The binder covers a surface of 8-oxo-dGTP diphosphatase from Bacteroidota where exposed strands lie beside a helix near the C-terminus, mixing greasy side chains with charged ones. The binder is a 70-residue minibinder that meets it with two helices. All structures and outcomes here are computed predictions, with no lab measurement behind them.

Target: MIDVVAGIIWKDGRILLARRGKQKHLAGKWEFPGGKIELGESAEIALERELKEELSIQTRTEDFFDLNIHHYSSVSIKLQAYNSAYISGEICLSDHDKIEWVEIQDLLKYDFAEADIPLVYKLMQKFGYKDIN

Starting binder: MAREEDLSPENQEQFQEVDRERMEYNKFLEEQMIAEGVDEGEAKKVSVSRQLEIRKEVIEVLLEQERRRR

The predicted pose of the binder on its target:
């Protein structure tokens, strides 16, 4: 099982989504950005490290949001999700080919990687339905 | 075998909140499986199995965070 961390990164009430690039597994799918947790590394440190490496941004990891386990045919992913605050930096893409700051009510317009889908629904249930009225 | 009772009272509350909120998605997943033609009993087994697996790992995550704060 692969330990992965992802950031639900908030800025001005919107969440950052990133689309996986052509050379990556699940190319073209959207995800909450993050990466593998290295041996001996905390999830919080891994998230801040990965966001700096992949997107050139500084963030502060906040509360644990939830966890999903997804079983692909040859590998299983344990995805830890944390709320994360954007601090600084201009986004510079490396392994992703696109990013968007997205309002909660628009999340379902995006074609997410399967491992991320349960987190999307939880976000919408917790925050999105309040805006429908 | 980490258990919910091994968490601090604050983290027991966090676990329960996170778990309750996730259960709504598990019901949705079950309903989607049934709509696609999966037997109801089998869809329930998948939903229950997934929930048990995730709960165990959430407890482990929260306990690990407690150890780091010591």
């Amino acid at each position: 099982m692969i330990d992965v961390v992802a950031g639900i990164i908030w800025k001005d009430g919107r969440i950052l989504l990133a689309r996986r690039g052509k050379q990556k597994h699940l190319a073209g799918k959207w995800e909450f950005p993050g990466g593998k947790i290295e041996l001996g590394e905390s999830a919080e440190i891994a998230l801040e490290r990965e966001l700096k490496e992949e997107l050139s941004i500084q963030t502060r990891t906040e509360d644990f949001f939830d966890l999903n386990i997804h079983h692909y045919s040859s590998v299983s992913i344990k995805l830890q999700a944390y709320n994360s605050a954007y601090i600084s930096g201009e986004i510079c893409l490396s392994d992703h080919d696109k990013i968007e700051w997205v309002e909660i009510q628009d999340l379902l317009k995006y074609d997410f990687a399967e491992a991320d889908i349960p987190l999307v629904y939880k976000l919408m249930q917790k925050f999105g339905y309040k805006d429908i009225n | 075998m980490a258990r919910e009772e091994d968490l601090s009272p604050e983290n027991q509350e966090q676990f329960q909140e996170v778990d309750r909120e996730r259960m709504e998605y598990n019901k949705f997943l079950e309903e989607q499986m049934i709509a696609e033609g999966v037997d109801e009993g089998e869809a329930k087994k998948v939903s229950v199995s997934r929930q048990l697996e995730i709960r165990k790992e959430v407890i482990e995550v929260l306990l690990e965070q407690e150890r780091r704060r010591r």

At the start, binder helix 1 runs along the target's P118, Y121, K122, Q125 and K126 and also reaches D66. Helix 2 crosses the target's strands, from H71 and K78 past I69, L67 and F64 to Y82. Every swap is in the binder, and each round is compared with the working design, the best so far.

## Round 1

Modeling suggests that with Q32R, R50H and K56R the binder retains its affinity, so the working design stays. Binder positions 32 and 56 make no lasting contact. H50 gives up arginine's hydrogen bond to target N68, but binder R22 picks one up, which may compensate.

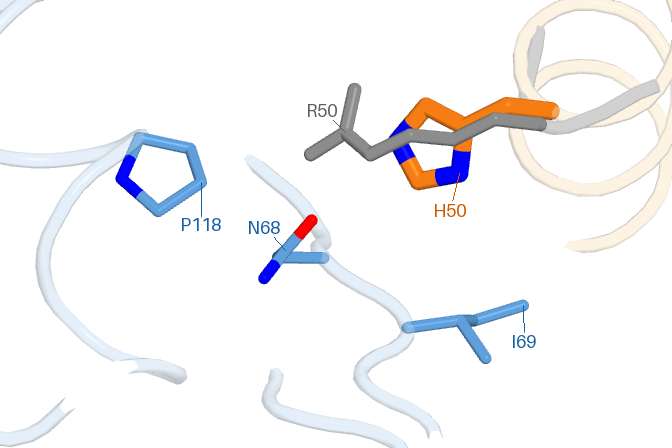
R50H near target N68, I69 and P118, with the old side chain gray, the new one orange and target residues blue. These views use one predicted model apiece and draw its polar contacts as dashes; a bond that most other predictions lack is treated as absent in the text.

## Round 2

Predicted binding under E53H, I54L and E57Y is severely impaired. All three original residues touch target I69, while E53 also hydrogen-bonds to target H71 and E57 pairs with target K78. The variant cannot be placed reliably, so its contacts are unknown; losing both acids is a plausible cause.

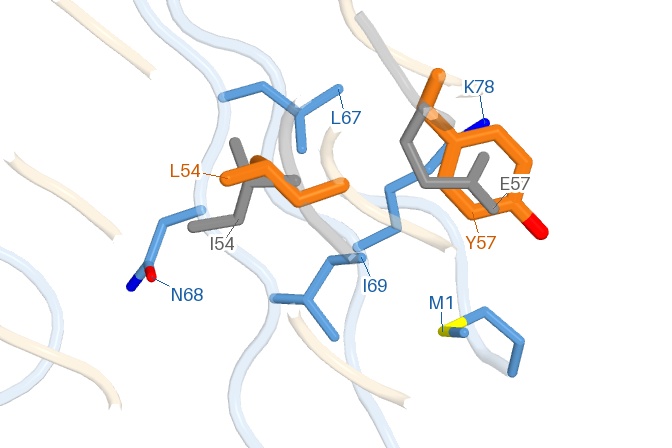
E57Y and I54L near target L67, I69 and K78.

## Round 3

The combination V18I, Y25F and R50E lowers predicted affinity. I18 adds contact with target F64 but loses a backbone hydrogen bond to target K122, and E50 drops the bond to target N68. F25 still rests on target P118 and Y121. No one swap can be singled out.

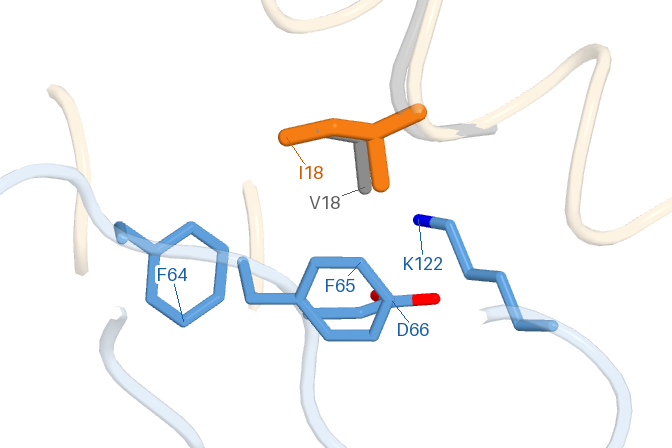
V18I near target F64, D66 and K122.

## Round 4

The binder with E24H, V58Y and Q65F should bind less avidly than the working design. H24 keeps touching target Q125, and Y58 target F64. F65 trades a hydrogen bond to target Y82 for nonpolar contact with Y82 and F64, perhaps a poor exchange.

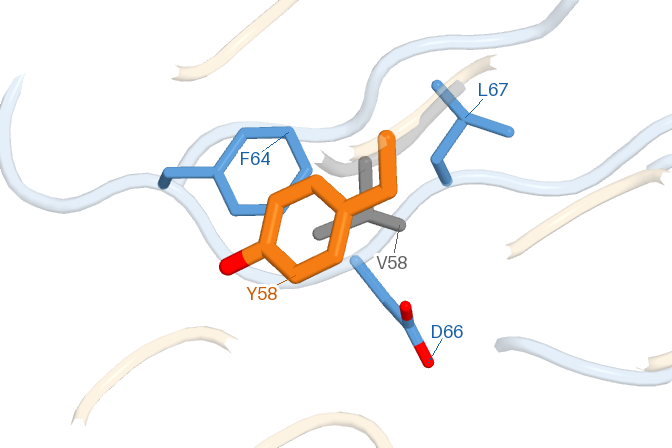
V58Y near target F64, D66 and L67.

## Round 5

With R22Y, E24L and R68M, the binder loses modeled affinity. The binder's arginines form salt bridges with target D66 and E44, which neutral replacements cannot keep, a likely cost. Y22 hydrogen-bonds to target N68 instead, and L24 only grazes target Q125.

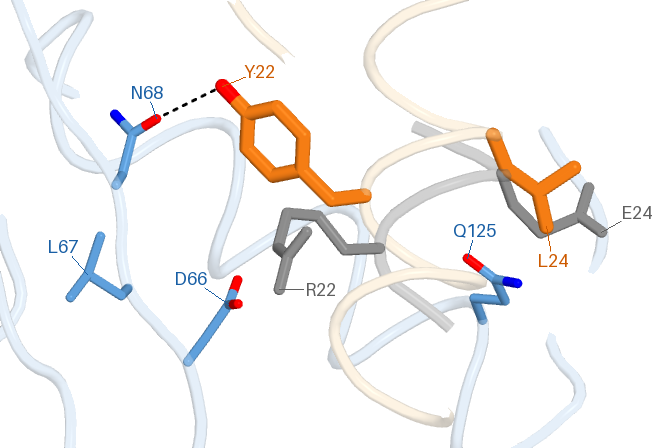
R22Y and E24L near target D66, N68 and Q125.

## Round 6

Binding under E53N, I54L and R68K is predicted to suffer. K68 preserves the salt bridge with target E44, but the shorter N53 loses the hydrogen bond to target H71, and L54 keeps target L67 while leaving I69. Thinner coverage of I69 may contribute.

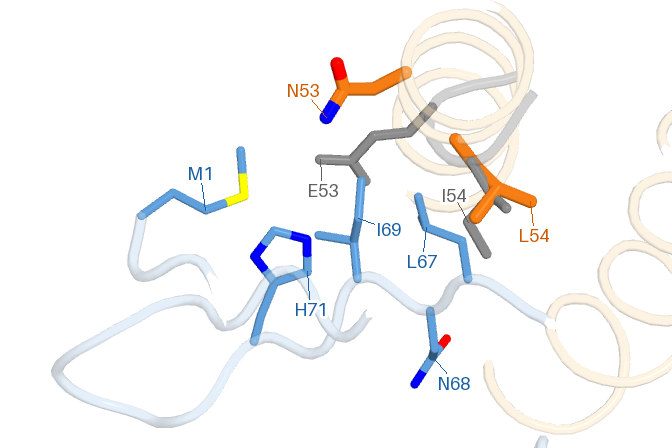
I54L and E53N near target L67, I69 and H71.

## Round 7

Together, E21D, M23S and L29A greatly improve predicted binding, and all three enter the working design. The shorter D21 keeps the salt bridges to target K122 and K126, while positions 23 and 29 stay out of contact.

Elsewhere, binder E17 pairs with target K126, binder V18 moves from target D66 to F64, and binder R22 bonds to the backbone of target L67. Helix 1 may sit better, though the contacts do not show which swap is responsible.

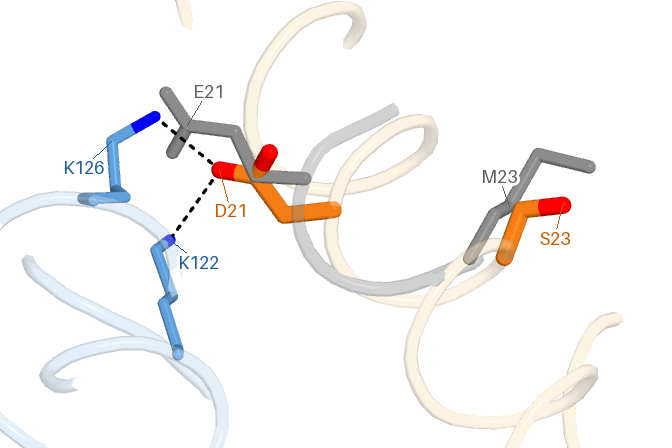
E21D and M23S near target K122 and K126.

## Round 8

The binder with Y25W, V58L and L62Y should bind far less avidly. W25 adds target I117 to the tyrosine's contacts, L58 adds target L67, and Y62 stays on target F64. However, binder Q14 loses a hydrogen bond to F64's backbone, V18 leaves F64, and D21 loses its salt bridge to target K122. The added bulk may displace helix 1.

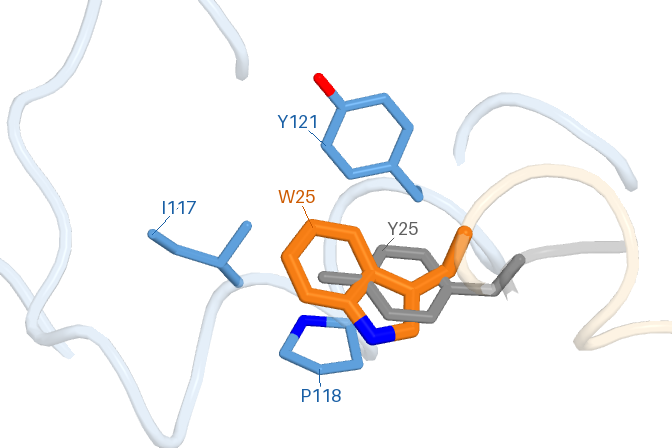
Y25W near target I117, P118 and Y121.

## Round 9

Modeling suggests that Y25I alone costs much of the affinity. Isoleucine still touches target P118 and Y121 and adds K122, while binder V18 leaves target F64. A branched side chain probably cannot replace a flat ring against the proline and tyrosine.

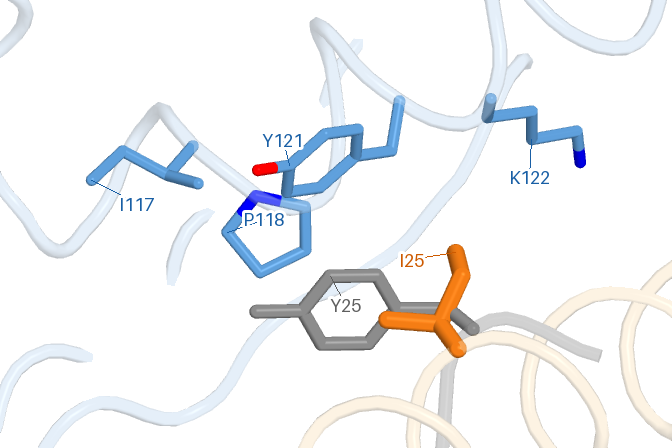
Y25I near target P118, Y121 and K122.

## Round 10

Predicted binding under Q32R alone is preserved, and the swap is not kept. Neither side chain holds a contact with the target, so the added charge has no evident partner.

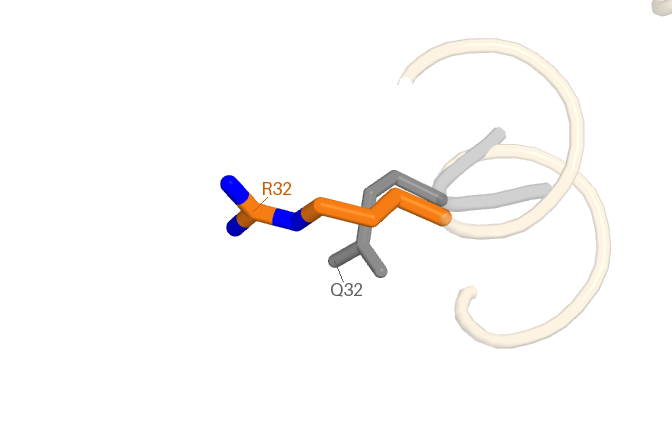
Q32R, with no target residue close enough to draw.

## Round 11

L62V sharply impairs computed binding. Leucine reaches target F64, and the shorter valine does not. Binder D21 also loses its salt bridges to target K122 and K126, and binder R22 its bond to the backbone of target L67, suggesting a disturbance that spreads to helix 1.

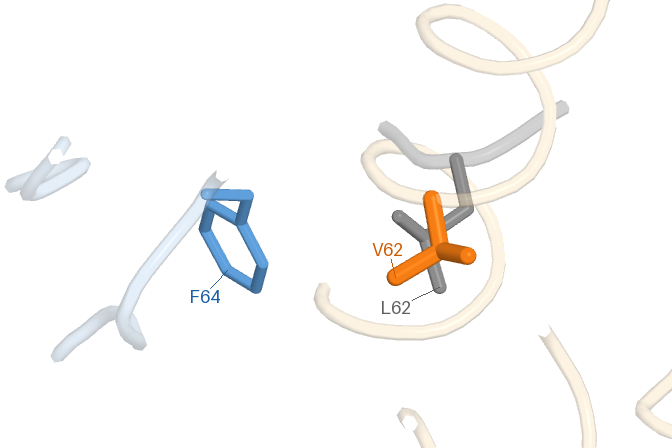
L62V near target F64.

## Round 12

The binder with Q14L should bind more avidly, and it becomes the working design. Glutamine touches target F64 and hydrogen-bonds to its backbone; leucine keeps only the nonpolar contact. A greasy neighbor for the ring seems worth more than that bond.

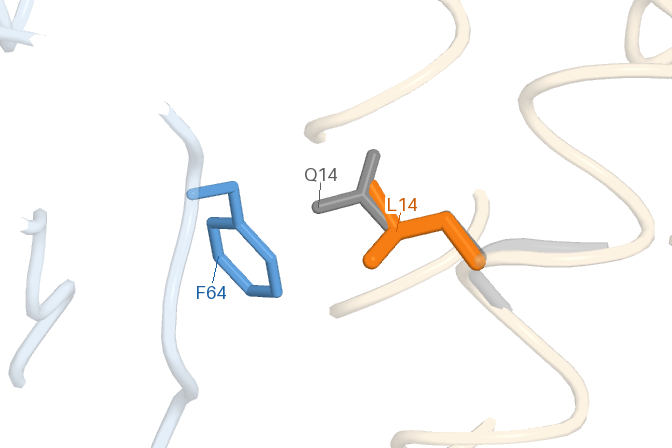
Q14L near target F64.

## Round 13

With R20E, modeled affinity holds steady and the working design is unchanged. Position 20 has no persistent target contact with either charge, which likely explains the indifference.

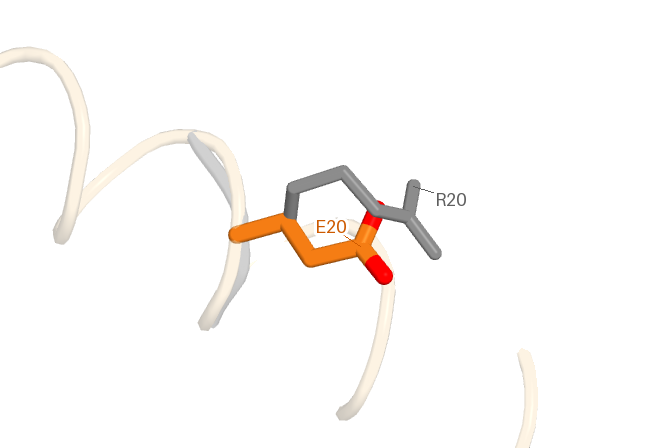
R20E, with no target residue close enough to draw.

## Round 14

Predicted binding under E17A, E24R and E57Q is heavily impaired. A17 loses the salt bridge to target K126, and R24 the hydrogen bond to target Q125. Q57 still lies across target L67 and I69, but its salt bridge to target K78 becomes a neutral hydrogen bond. Stripping acids from opposite these lysines probably hurts.

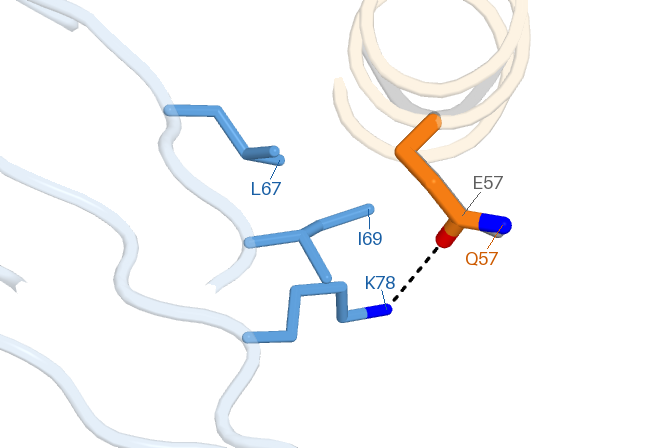
E57Q near target L67, I69 and K78.

## Round 15

The set Y25W, Q65V and R68K greatly weakens predicted binding. W25 again adds target I117, but V65 cannot hydrogen-bond to target Y82, and this time K68 misses the salt bridge with target E44. Both the bulkier ring and the lost polar links are suspects.

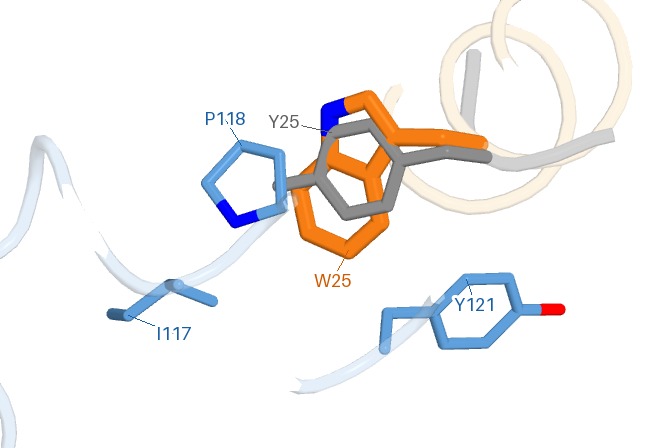
Y25W near target I117, P118 and Y121.

## Round 16

The binder with L14I, Y25I and E57G should bind much less avidly. I14 only brushes target F64, and I25 leaves target P118. G57 gives up target I69 and the salt bridge to K78, though binder E60 takes over that lysine. Y25I is already costly alone, so the others' share is unclear.

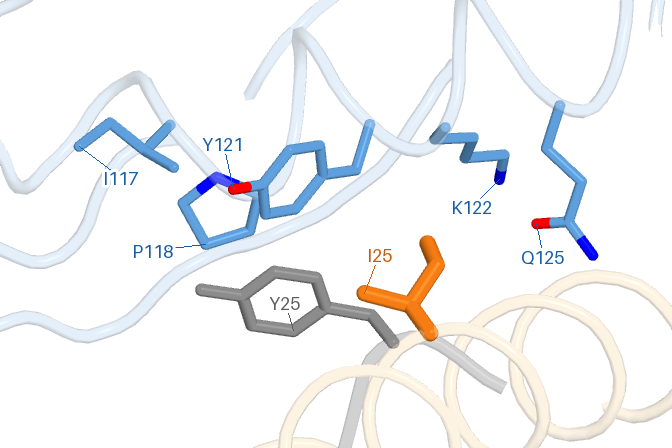
Y25I near target P118, Y121 and K122.

## Round 17

Modeling suggests that Q32R, now alongside L14, leaves affinity about the same, and it is not adopted. Position 32 remains clear of the target.

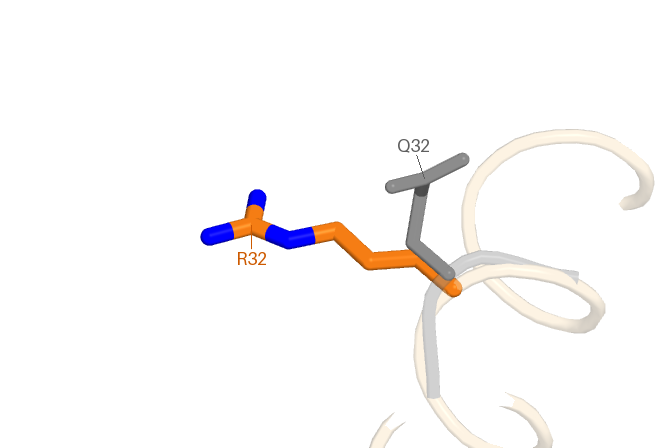
Q32R, with no target residue close enough to draw.

## Round 18

Predicted binding under S47A, R50H and V58L is improved, and all three are carried forward. Positions 47 and 50 have no stable contact before or after. L58 spans target F64 and L67, where valine reaches only F64. Binder R22 gains contact with target N68 and P118, while binder V61 and L62 leave F64.

Better filling by leucine is plausible, but it is never tested alone, and it also appears in the much weaker prediction of round 8.

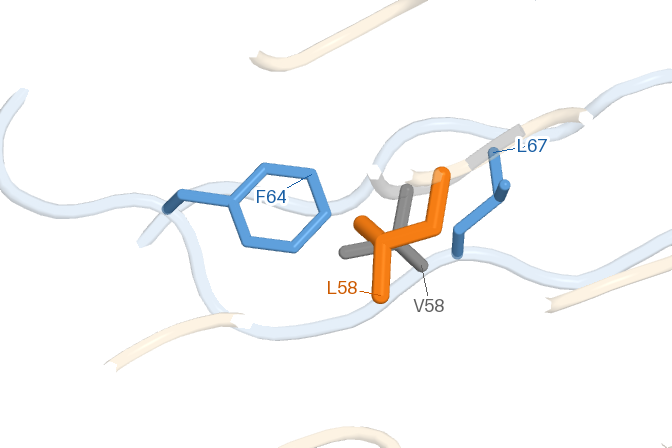
V58L near target F64 and L67.

## Round 19

Y25M severely reduces predicted affinity. Methionine keeps target Y121 but loses P118, while binder R22 also leaves P118 and binder F28 leaves Y121. The tyrosine ring appears to organize this whole cluster.

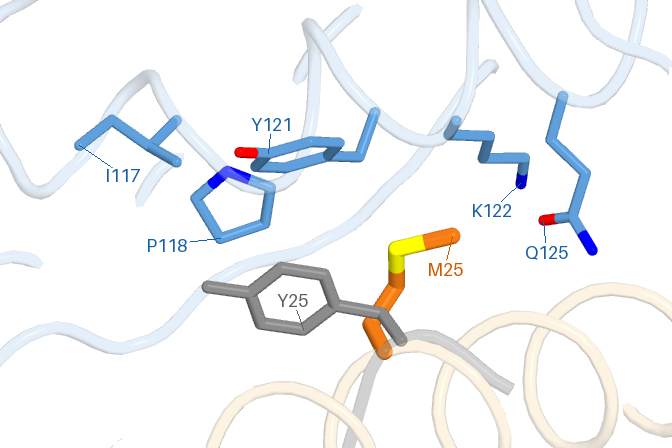
Y25M near target I117, P118 and Y121.

## What the predictions favor

The best design is the one from round 18, carrying Q14L, E21D, M23S, L29A, S47A, R50H and V58L. It is predicted to bind far better than the start, with a confidently modeled interface.

Final binder: MAREEDLSPENQELFQEVDRDRSEYNKFAEEQMIAEGVDEGEAKKVAVSHQLEIRKELIEVLLEQERRRR

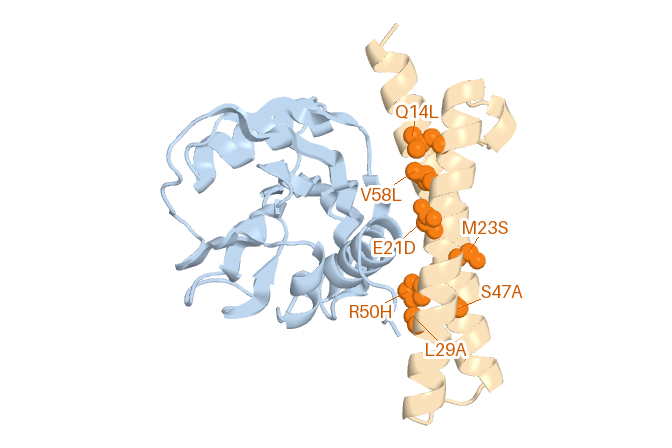
The final complex, with the target pale blue, the binder pale orange and side chains that differ from the start as orange spheres.

The predictions favor aliphatic side chains around target F64 and L67, supplied by binder L14, V18 and L58, with binder I54 covering target I69. Against target P118 and Y121 they favor tyrosine at binder position 25, backed by F28. Isoleucine and methionine there each cost heavily, and neither phenylalanine nor tryptophan appears in an improved design.

Around these patches, the favored designs match charges: binder D21 faces target K122 and K126, E57 faces target K78, and R22 faces target D66. Binder E24, E53 and Q65 hydrogen-bond to target Q125, H71 and Y82, respectively. The evidence for these polar positions comes from combined swaps, so it is less certain.

The predictions argue against removing those charges, crowding target F64 with aromatic rings, or shortening binder L62 to valine, even though L62 no longer touches F64 in the final model. Charge changes at binder positions 20 and 32 make little predicted difference.